# Substitutions in a minibinder against Yersinia pestis secreted chorismate mutase

The starting design is a 63-residue minibinder with three helices and a C-terminal loop, set against a largely helical site on the secreted chorismate mutase of Yersinia pestis. All structures and binding outcomes here are computed rather than measured.

Target sequence: QQCGQTAPLINERLSYMKDVAGYKAENHLPIEDRIQEEKVINSAMAQAESLGLNGESIKPLMVAQINAAKAIQYRYRADWLSQPEPGWQPKPLDDVRANIGELSTKILEQIAEELKTCKPAEMGDKAHFINTIRQHNLTSADVEAIFSTFNQVKLK

Starting design: MTEEEENFVMQFQIMRALRRAGLKPTRSTLQRLIREARSPRERRVLEEMLEEFETGGPFYAAF

Predicted structure:
């Protein structure tokens, strides 16, 4: 377990949001689902508590990640209105879901481990997050929100 | 801790165990674990995880 690895994991999870947008577009599904978003947040808070994190402190980071994921998806949906990609298809949904699930657990584990074992300087500054979390249709403002909320997470 | 929170934590621990075993939490893996479940409680938790996988539940949510 190395320090400074939370940003790369978040980036990897966000890398699936194009595939998710494609699935939702093909199946006429909405990008936003407030009930499901609340379940995701509550689940993450419980998982965080089990890892020794303050569950309330994880909530802003979960919101920032959800907002970034939705922003990527909305921006792809807007792009596709005038710039369709007829030769592109999303990765198989089962594979996407399995990878998202694994990365979601790895991200929380990594945060808990870094807070216990790393100096703050080793966990990454804003520049590290901006340079590491890079996806088409993701803005530096989106990443700054992830970084600022990542800094709010604390141990019990 | 509520029953719902306890359920989330149990599912989280199953996901961690799968990763330690080198397994992805795919549909086929969850289906196999259900068939091999060692207790009714373990089977019920795994069945819920499969349903969540199929519907995009909290661990598999697409955002």
């Amino acid at each position: 377990q190395q320090c400074g690895q939370t940003a790369p994991l978040i980036n990897e999870r966000l890398s699936y949001m194009k595939d998710v947008a494609g699935y939702k577009a093909e199946n006429h599904l909405p990008i936003e689902d407030r009930i499901q978003e609340e379940k995701v947040i509550n689940s993450a808070m419980a998982q965080a508590e089990s890892l020794g994190l303050n569950g309330e402190s994880i909530k802003p980071l979960m919101v920032a990640q959800i907002n970034a994921a939705k922003a990527i998806q909305y921006r792809y949906r807007a792009d596709w209105l005038s710039q369709p990609e007829p030769g592109w298809q999303p990765k198989p949904l089962d594979d996407v879901r399995a990878n998202i699930g694994e990365l979601s657990t790895k991200i929380l584990e990594q945060i808990a481990e870094e807070l216990k074992t790393c100096k703050p300087a080793e966990m990454g500054d804003k520049a590290h997050f901006i340079n590491t979390i890079r996806q088409h249709n993701l803005t530096s403002a989106d990443v700054e929100a992830i970084f600022s909320t990542f800094n709010q997470v604390k141990l019990k | 801790m509520t029953e719902e929170e306890e359920n989330f934590v149990m599912q989280f621990q199953i996901m961690r165990a799968l990763r330690r075993a080198g397994l992805k939490p795919t549909r086929s893996t969850l289906q196999r674990l259900i068939r091999e479940a060692r207790s009714p409680r373990e089977r019920r938790v795994l069945e819920e995880m499969l349903e969540e996988f199929e519907t995009g539940g909290p661990f598999y949510a697409a955002f």

On the binder's first helix, Phe8, Val9, Phe12 and Met15 supply packing, while Arg16 and Arg19 pair with target Glu109. Binder Lys24 and Arg27 form salt bridges with target Glu102 and Asp94, respectively, and binder Phe53 rests on target Asp94, Arg97 and Ala98. The terminal loop reaches target Arg13 and Gln73 through backbone hydrogen bonds.

## Round 1: N7D/Y60F

The predicted verdict on N7D/Y60F is a slight gain, and both substitutions are carried forward. Binder position 7, in helix 1, makes no lasting contact as either residue. Loop residue 60 sheds its hydroxyl and stays against target Arg97, though here it leaves Gly101. These contacts do not explain the gain.

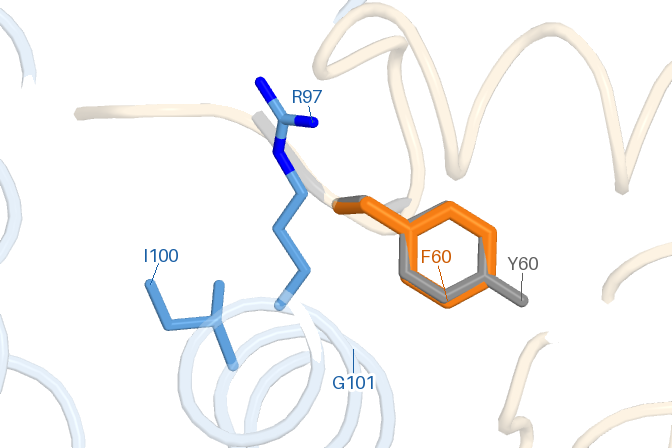
Y60F with target Arg97, Ile100 and Gly101, showing the old side chain in gray, the new in orange and target residues in blue. Throughout, dashed lines are the polar contacts of just the one model drawn; the text follows the consensus of the predictions, so the two can differ.

## Round 2: F8N/R16N/R27K

Predicted binding after F8N/R16N/R27K is reduced relative to the best design so far. Binder Asn8 trades aromatic packing across target Asn42, Ser43 and Ala46 for hydrogen bonds to Ser43 and Gln47. Binder Asn16 hydrogen-bonds to target Glu109 without the former charge pairing, and binder Lys27 releases target Asp94. The new polar contacts apparently fail to repay these losses.

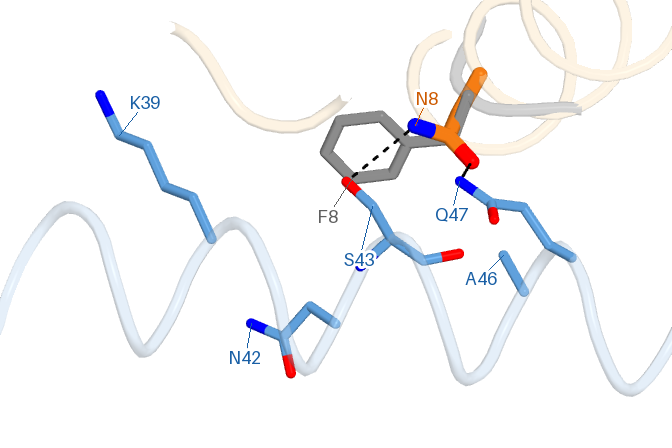
F8N beside target Asn42, Ser43, Ala46 and Gln47.

## Round 3: E5F/F59Y

Carrying E5F/F59Y, the binder is expected to attach less firmly. In helix 1, Phe5 adds packing against target Glu49. In the binder's loop, Tyr59 gains hydrogen bonds to target Gln47 and Gly101, while binder Gly56 loses one to target Gln36. The mostly added contacts leave the decline unexplained.

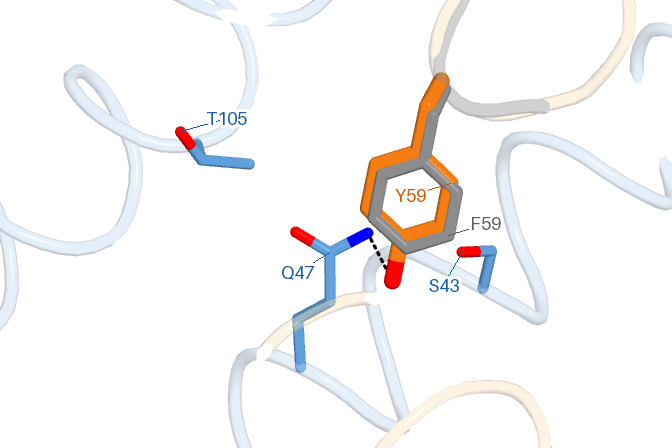
F59Y among target Ser43, Gln47 and Thr105.

## Round 4: V9L/R19D/A61M

Variant V9L/R19D/A61M is modelled as roughly equivalent to the best design so far and is not kept. Binder Asp19 pairs with target Lys106 but sits near the like-charged Glu102 and Glu109. Binder Leu9 loses target Ala46, whereas binder Met61 adds packing on target Gln36, Glu37 and Val40. Gains and losses may cancel.

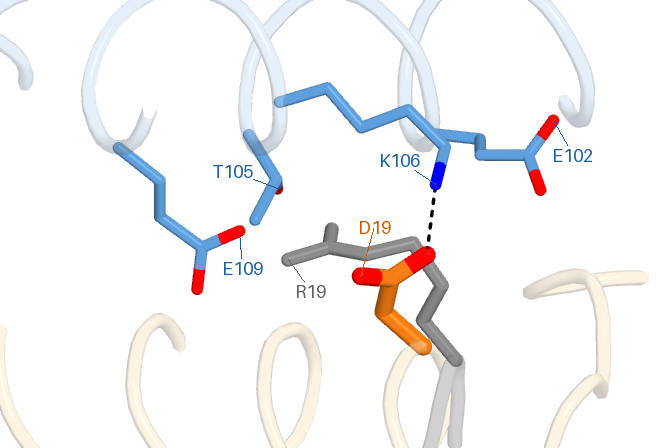
R19D near target Glu102, Lys106 and Glu109.

## Round 5: K24S/F53W/F63H

For K24S/F53W/F63H, the computed verdict is a loss. Binder Ser24, short and neutral, gives up the links to target Asn99 and Glu102. In helix 3, Trp53 hydrogen-bonds to target Asp94 but leaves Ala98, and the binder's terminal His63 no longer reaches target Ile66. Lost charge pairing and lost nonpolar packing could both contribute.

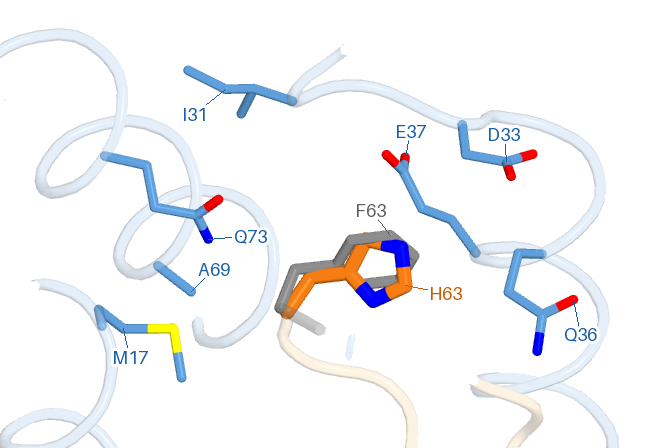
F63H with target Gln36, Glu37 and neighbouring residues.

## Round 6: P25A/E48A

Modelled binding after P25A/E48A is essentially unchanged, and the pair is set aside. Alanine at binder loop position 25 only grazes target Ala98, where proline packs, and position 48 in helix 3 has no persistent partner. Neither original side chain appears essential here.

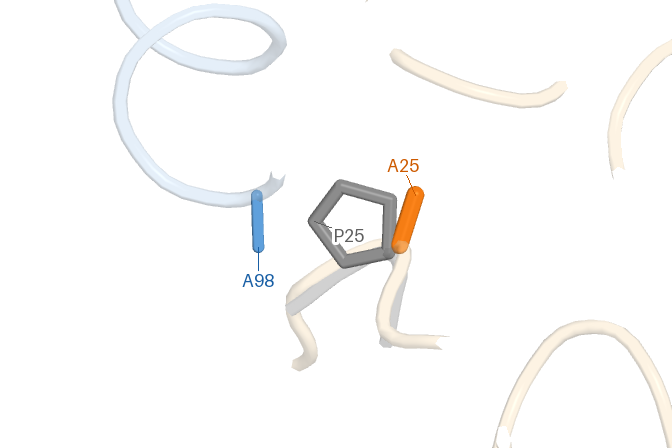
P25A next to target Ala98.

## Round 7: F59A/A62L

With F59A/A62L, the binder is predicted to attach more firmly, and this becomes the best design so far. Binder Leu62 keeps the backbone hydrogen bonds to target Lys24 and Gln73 and now nestles against Val20, Tyr23, Leu93 and Arg97. Binder Ala59 surrenders packing on target Gln47 and Thr105. Filling a largely hydrophobic pocket with leucine plausibly drives the gain, although neither substitution is tested alone.

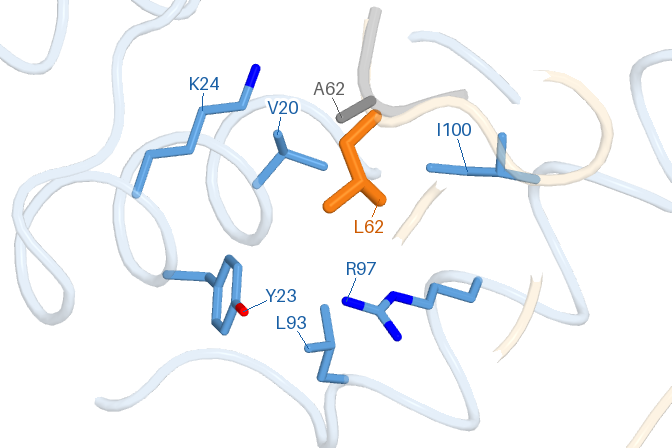
A62L among target Val20, Tyr23, Leu93 and Arg97.

## Round 8: F8T/F60P

Variant F8T/F60P behaves in prediction as a severely compromised binder. Binder Thr8 loses target Asn42 and the backbone hydrogen bond to Gln47. Binder Pro60 only brushes target Arg97 and has no contact with Gly101. Removing both rings probably costs packing, and proline may also distort the loop.

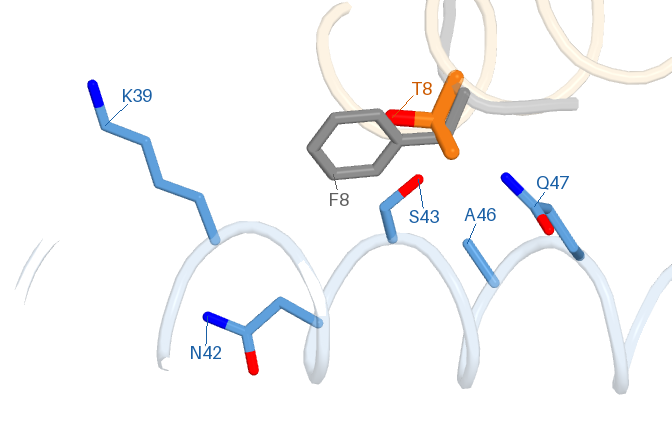
F8T facing target Asn42, Ser43, Ala46 and Gln47.

## Round 9: F8Y/Q11E/R19S

The predicted verdict on F8Y/Q11E/R19S is a slight gain, and all three helix 1 substitutions are kept. Binder Tyr8 retains target Asn42, Ser43 and Gln47 but not Ala46, while position 11 still lacks a steady partner. Binder Ser19 abandons the salt bridge to target Glu109, which seems dispensable at this position, as in round 4. No new contact accounts for the improvement.

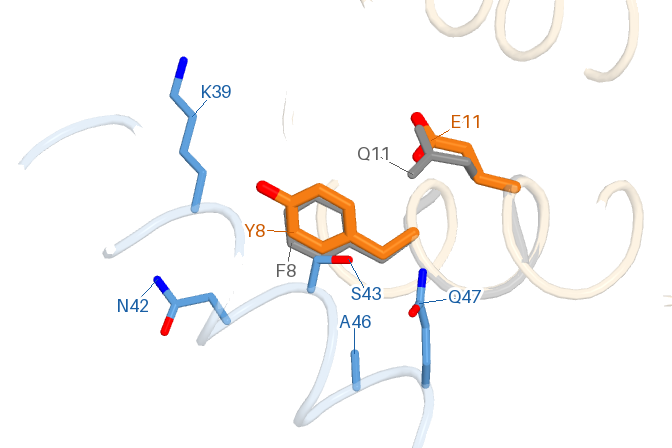
F8Y/Q11E with target Asn42, Ser43, Ala46 and Gln47.

## Round 10: P25A/S28E/T55S

Computed binding after P25A/S28E/T55S is slightly reduced. Binder Ala25 again loosens contact with target Ala98. Before and after, position 28 in helix 2 has no stable contact, and position 55 in helix 3 merely skims target Arg97. Since P25A is tolerated in round 6, the cause is unclear.

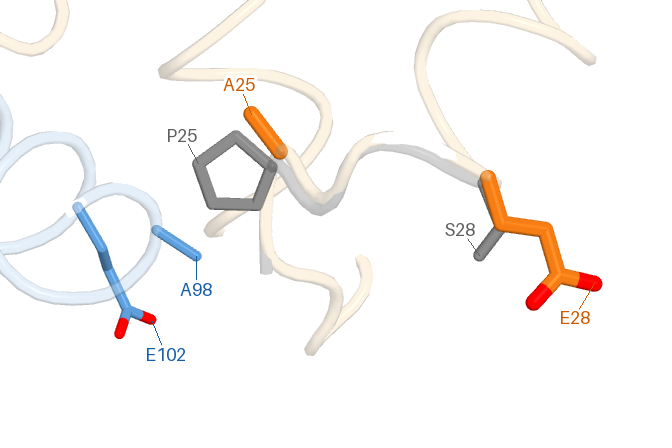
P25A/S28E with target Ala98 and Glu102.

## Round 11: F60Y/L62A

Carrying F60Y/L62A, the binder is expected to hold less firmly. Binder Ala62 vacates the pocket around target Val20, Tyr23 and Leu93, and binder Tyr60 lacks the backbone hydrogen bond to target Arg97. The binder's Phe63 also loses target Arg13, Gln36 and Glu37. This fits leucine anchoring the tail, although F60Y may share responsibility.

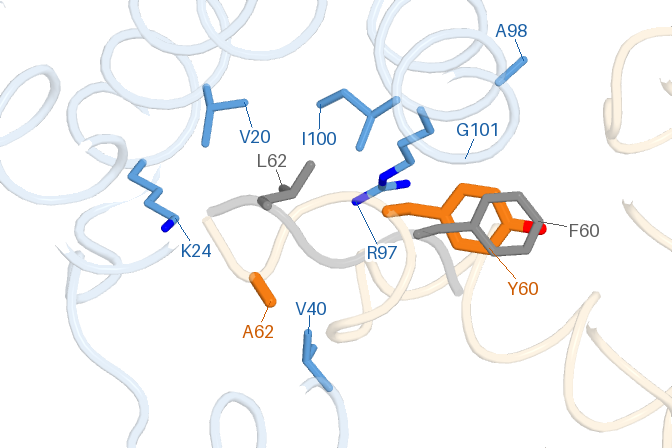
F60Y/L62A near target Val20, Lys24, Arg97 and Gly101.

## Round 12: V9K/F60Y

Variant V9K/F60Y is modelled as a weaker binder. Binder Lys9 preserves valine's contacts with target Ala46 and Ser50, while binder Tyr60 loses target Gly101 and the backbone bond to Arg97. Together with rounds 1 and 11, this suggests that phenylalanine suits position 60 better, though each comparison includes another substitution.

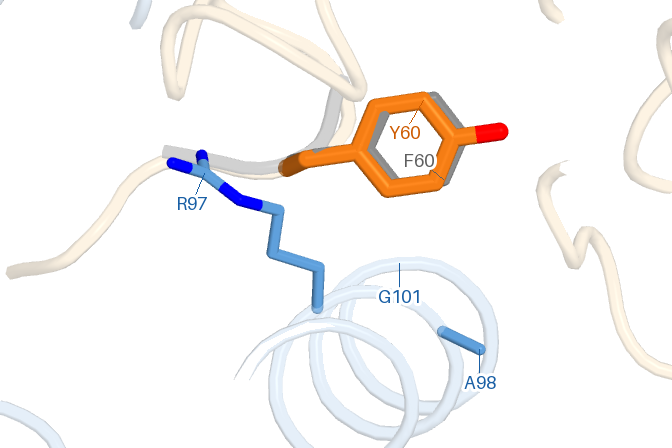
F60Y beside target Arg97, Ala98 and Gly101.

## Round 13: Y8G/P25A/F53Y

For Y8G/P25A/F53Y, the computed verdict is a large loss. Binder Gly8 has no side chain to lay on target Asn42 and Ser43, and may destabilize helix 1. Binder Tyr53 gains a hydrogen bond to target Asp94, which loses its salt bridge with binder Arg27. Binder positions 25 and 53 both stop packing against target Ala98, so several effects may combine.

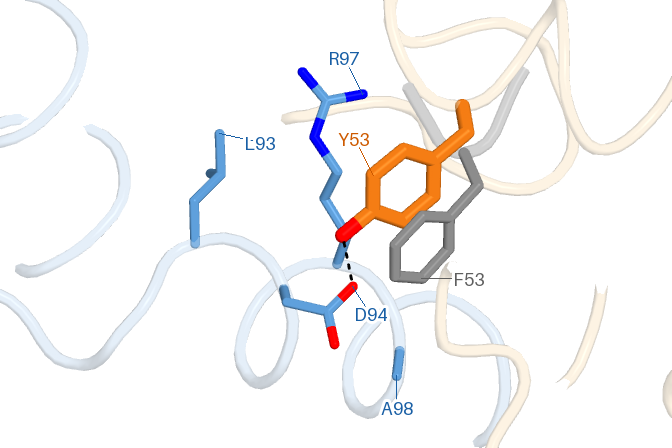
F53Y with target Leu93, Asp94, Arg97 and Ala98.

## Round 14: R16H/P25Q

Predicted binding after R16H/P25Q is reduced. Binder His16, shorter than arginine and mostly neutral, replaces the salt bridge to target Glu109 with a hydrogen bond, and binder Gln25 leaves target Ala98. Binder Tyr8 also loses target Asn42 and Ser43, suggesting that helix 1 shifts.

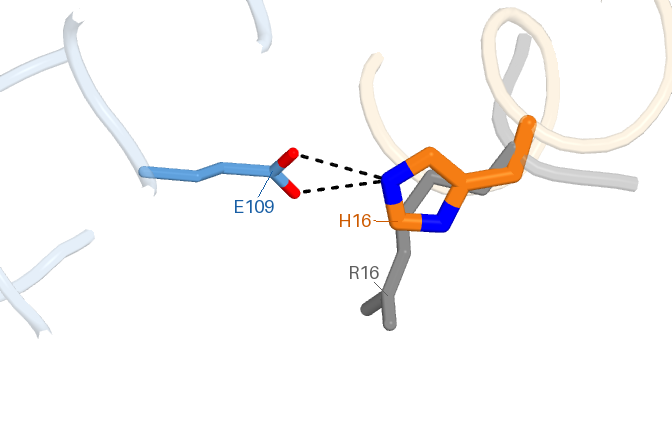
R16H near target Glu109, with the old binder laid onto the new pose.

## Round 15: F12H/K24R/F53V

With F12H/K24R/F53V, the binder is predicted to attach far less firmly. It cannot be placed reliably, so its new contacts are unknown. Beforehand, binder Phe12 covers target Gln47, Leu51, Thr105 and Leu108, binder Lys24 pairs with target Glu102, and binder Phe53 lies against target Arg97. Polar histidine and small valine may undermine two packing anchors at once.

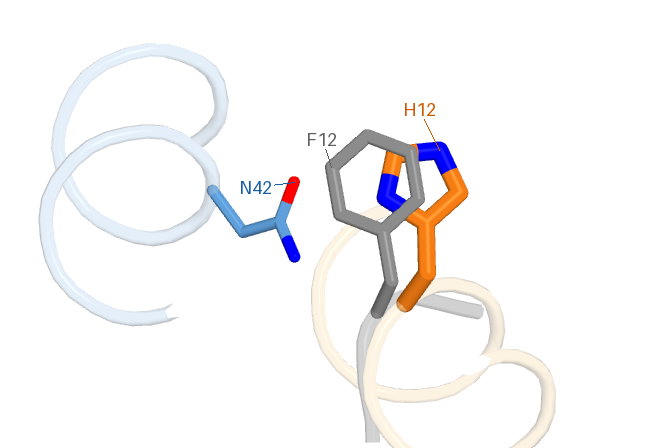
F12H with target Asn42, the old binder superimposed on the new pose.

## Round 16: M15R/G56Q

Variant M15R/G56Q behaves in prediction as a much poorer binder. Binder Arg15 keeps target Thr105 but loses Gly101. Binder Gln56 gains a hydrogen bond to target Tyr23, while binder Phe53 loses its backbone bond to target Arg97. A charge may fit methionine's site poorly, and the loop may need glycine's flexibility.

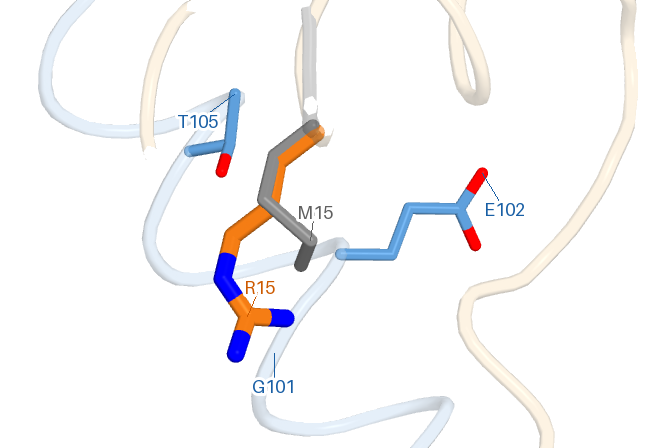
M15R beside target Gly101, Glu102 and Thr105.

## Final design and target preferences

The best design overall comes from round 9 and carries N7D/F8Y/Q11E/R19S/F59A/Y60F/A62L. It is predicted to bind far better than the starting design, with a confidently modelled interface.

Final sequence: MTEEEEDYVMEFQIMRALSRAGLKPTRSTLQRLIREARSPRERRVLEEMLEEFETGGPAFALF

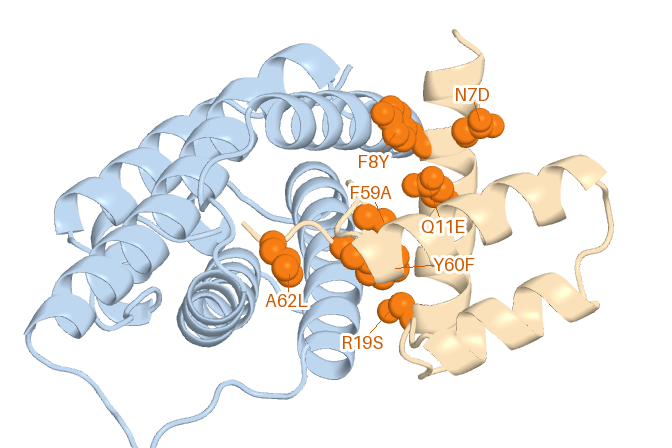
The whole final complex, with the target pale blue, the binder pale orange and side chains that differ from the start as orange spheres.

Because substitutions are tested in groups, preferences at single positions remain inferences. The predictions favor an aromatic ring at binder position 8, phenylalanine at 12 and 53, and methionine at 15, all lying against target helices. In the terminal loop they favor Gly56, Phe60, Phe63 and a leucine at 62 to fill the pocket around target Val20, Tyr23 and Leu93. They also favor keeping binder Arg16, Lys24 and Arg27 opposite target Glu109, Glu102 and Asp94, respectively, while binder positions 19 and 59 can be small. They disfavor shrinking the packing anchors, placing glycine at 8 or proline at 60, and exchanging nonpolar packing or those salt bridges for extra hydrogen bonds.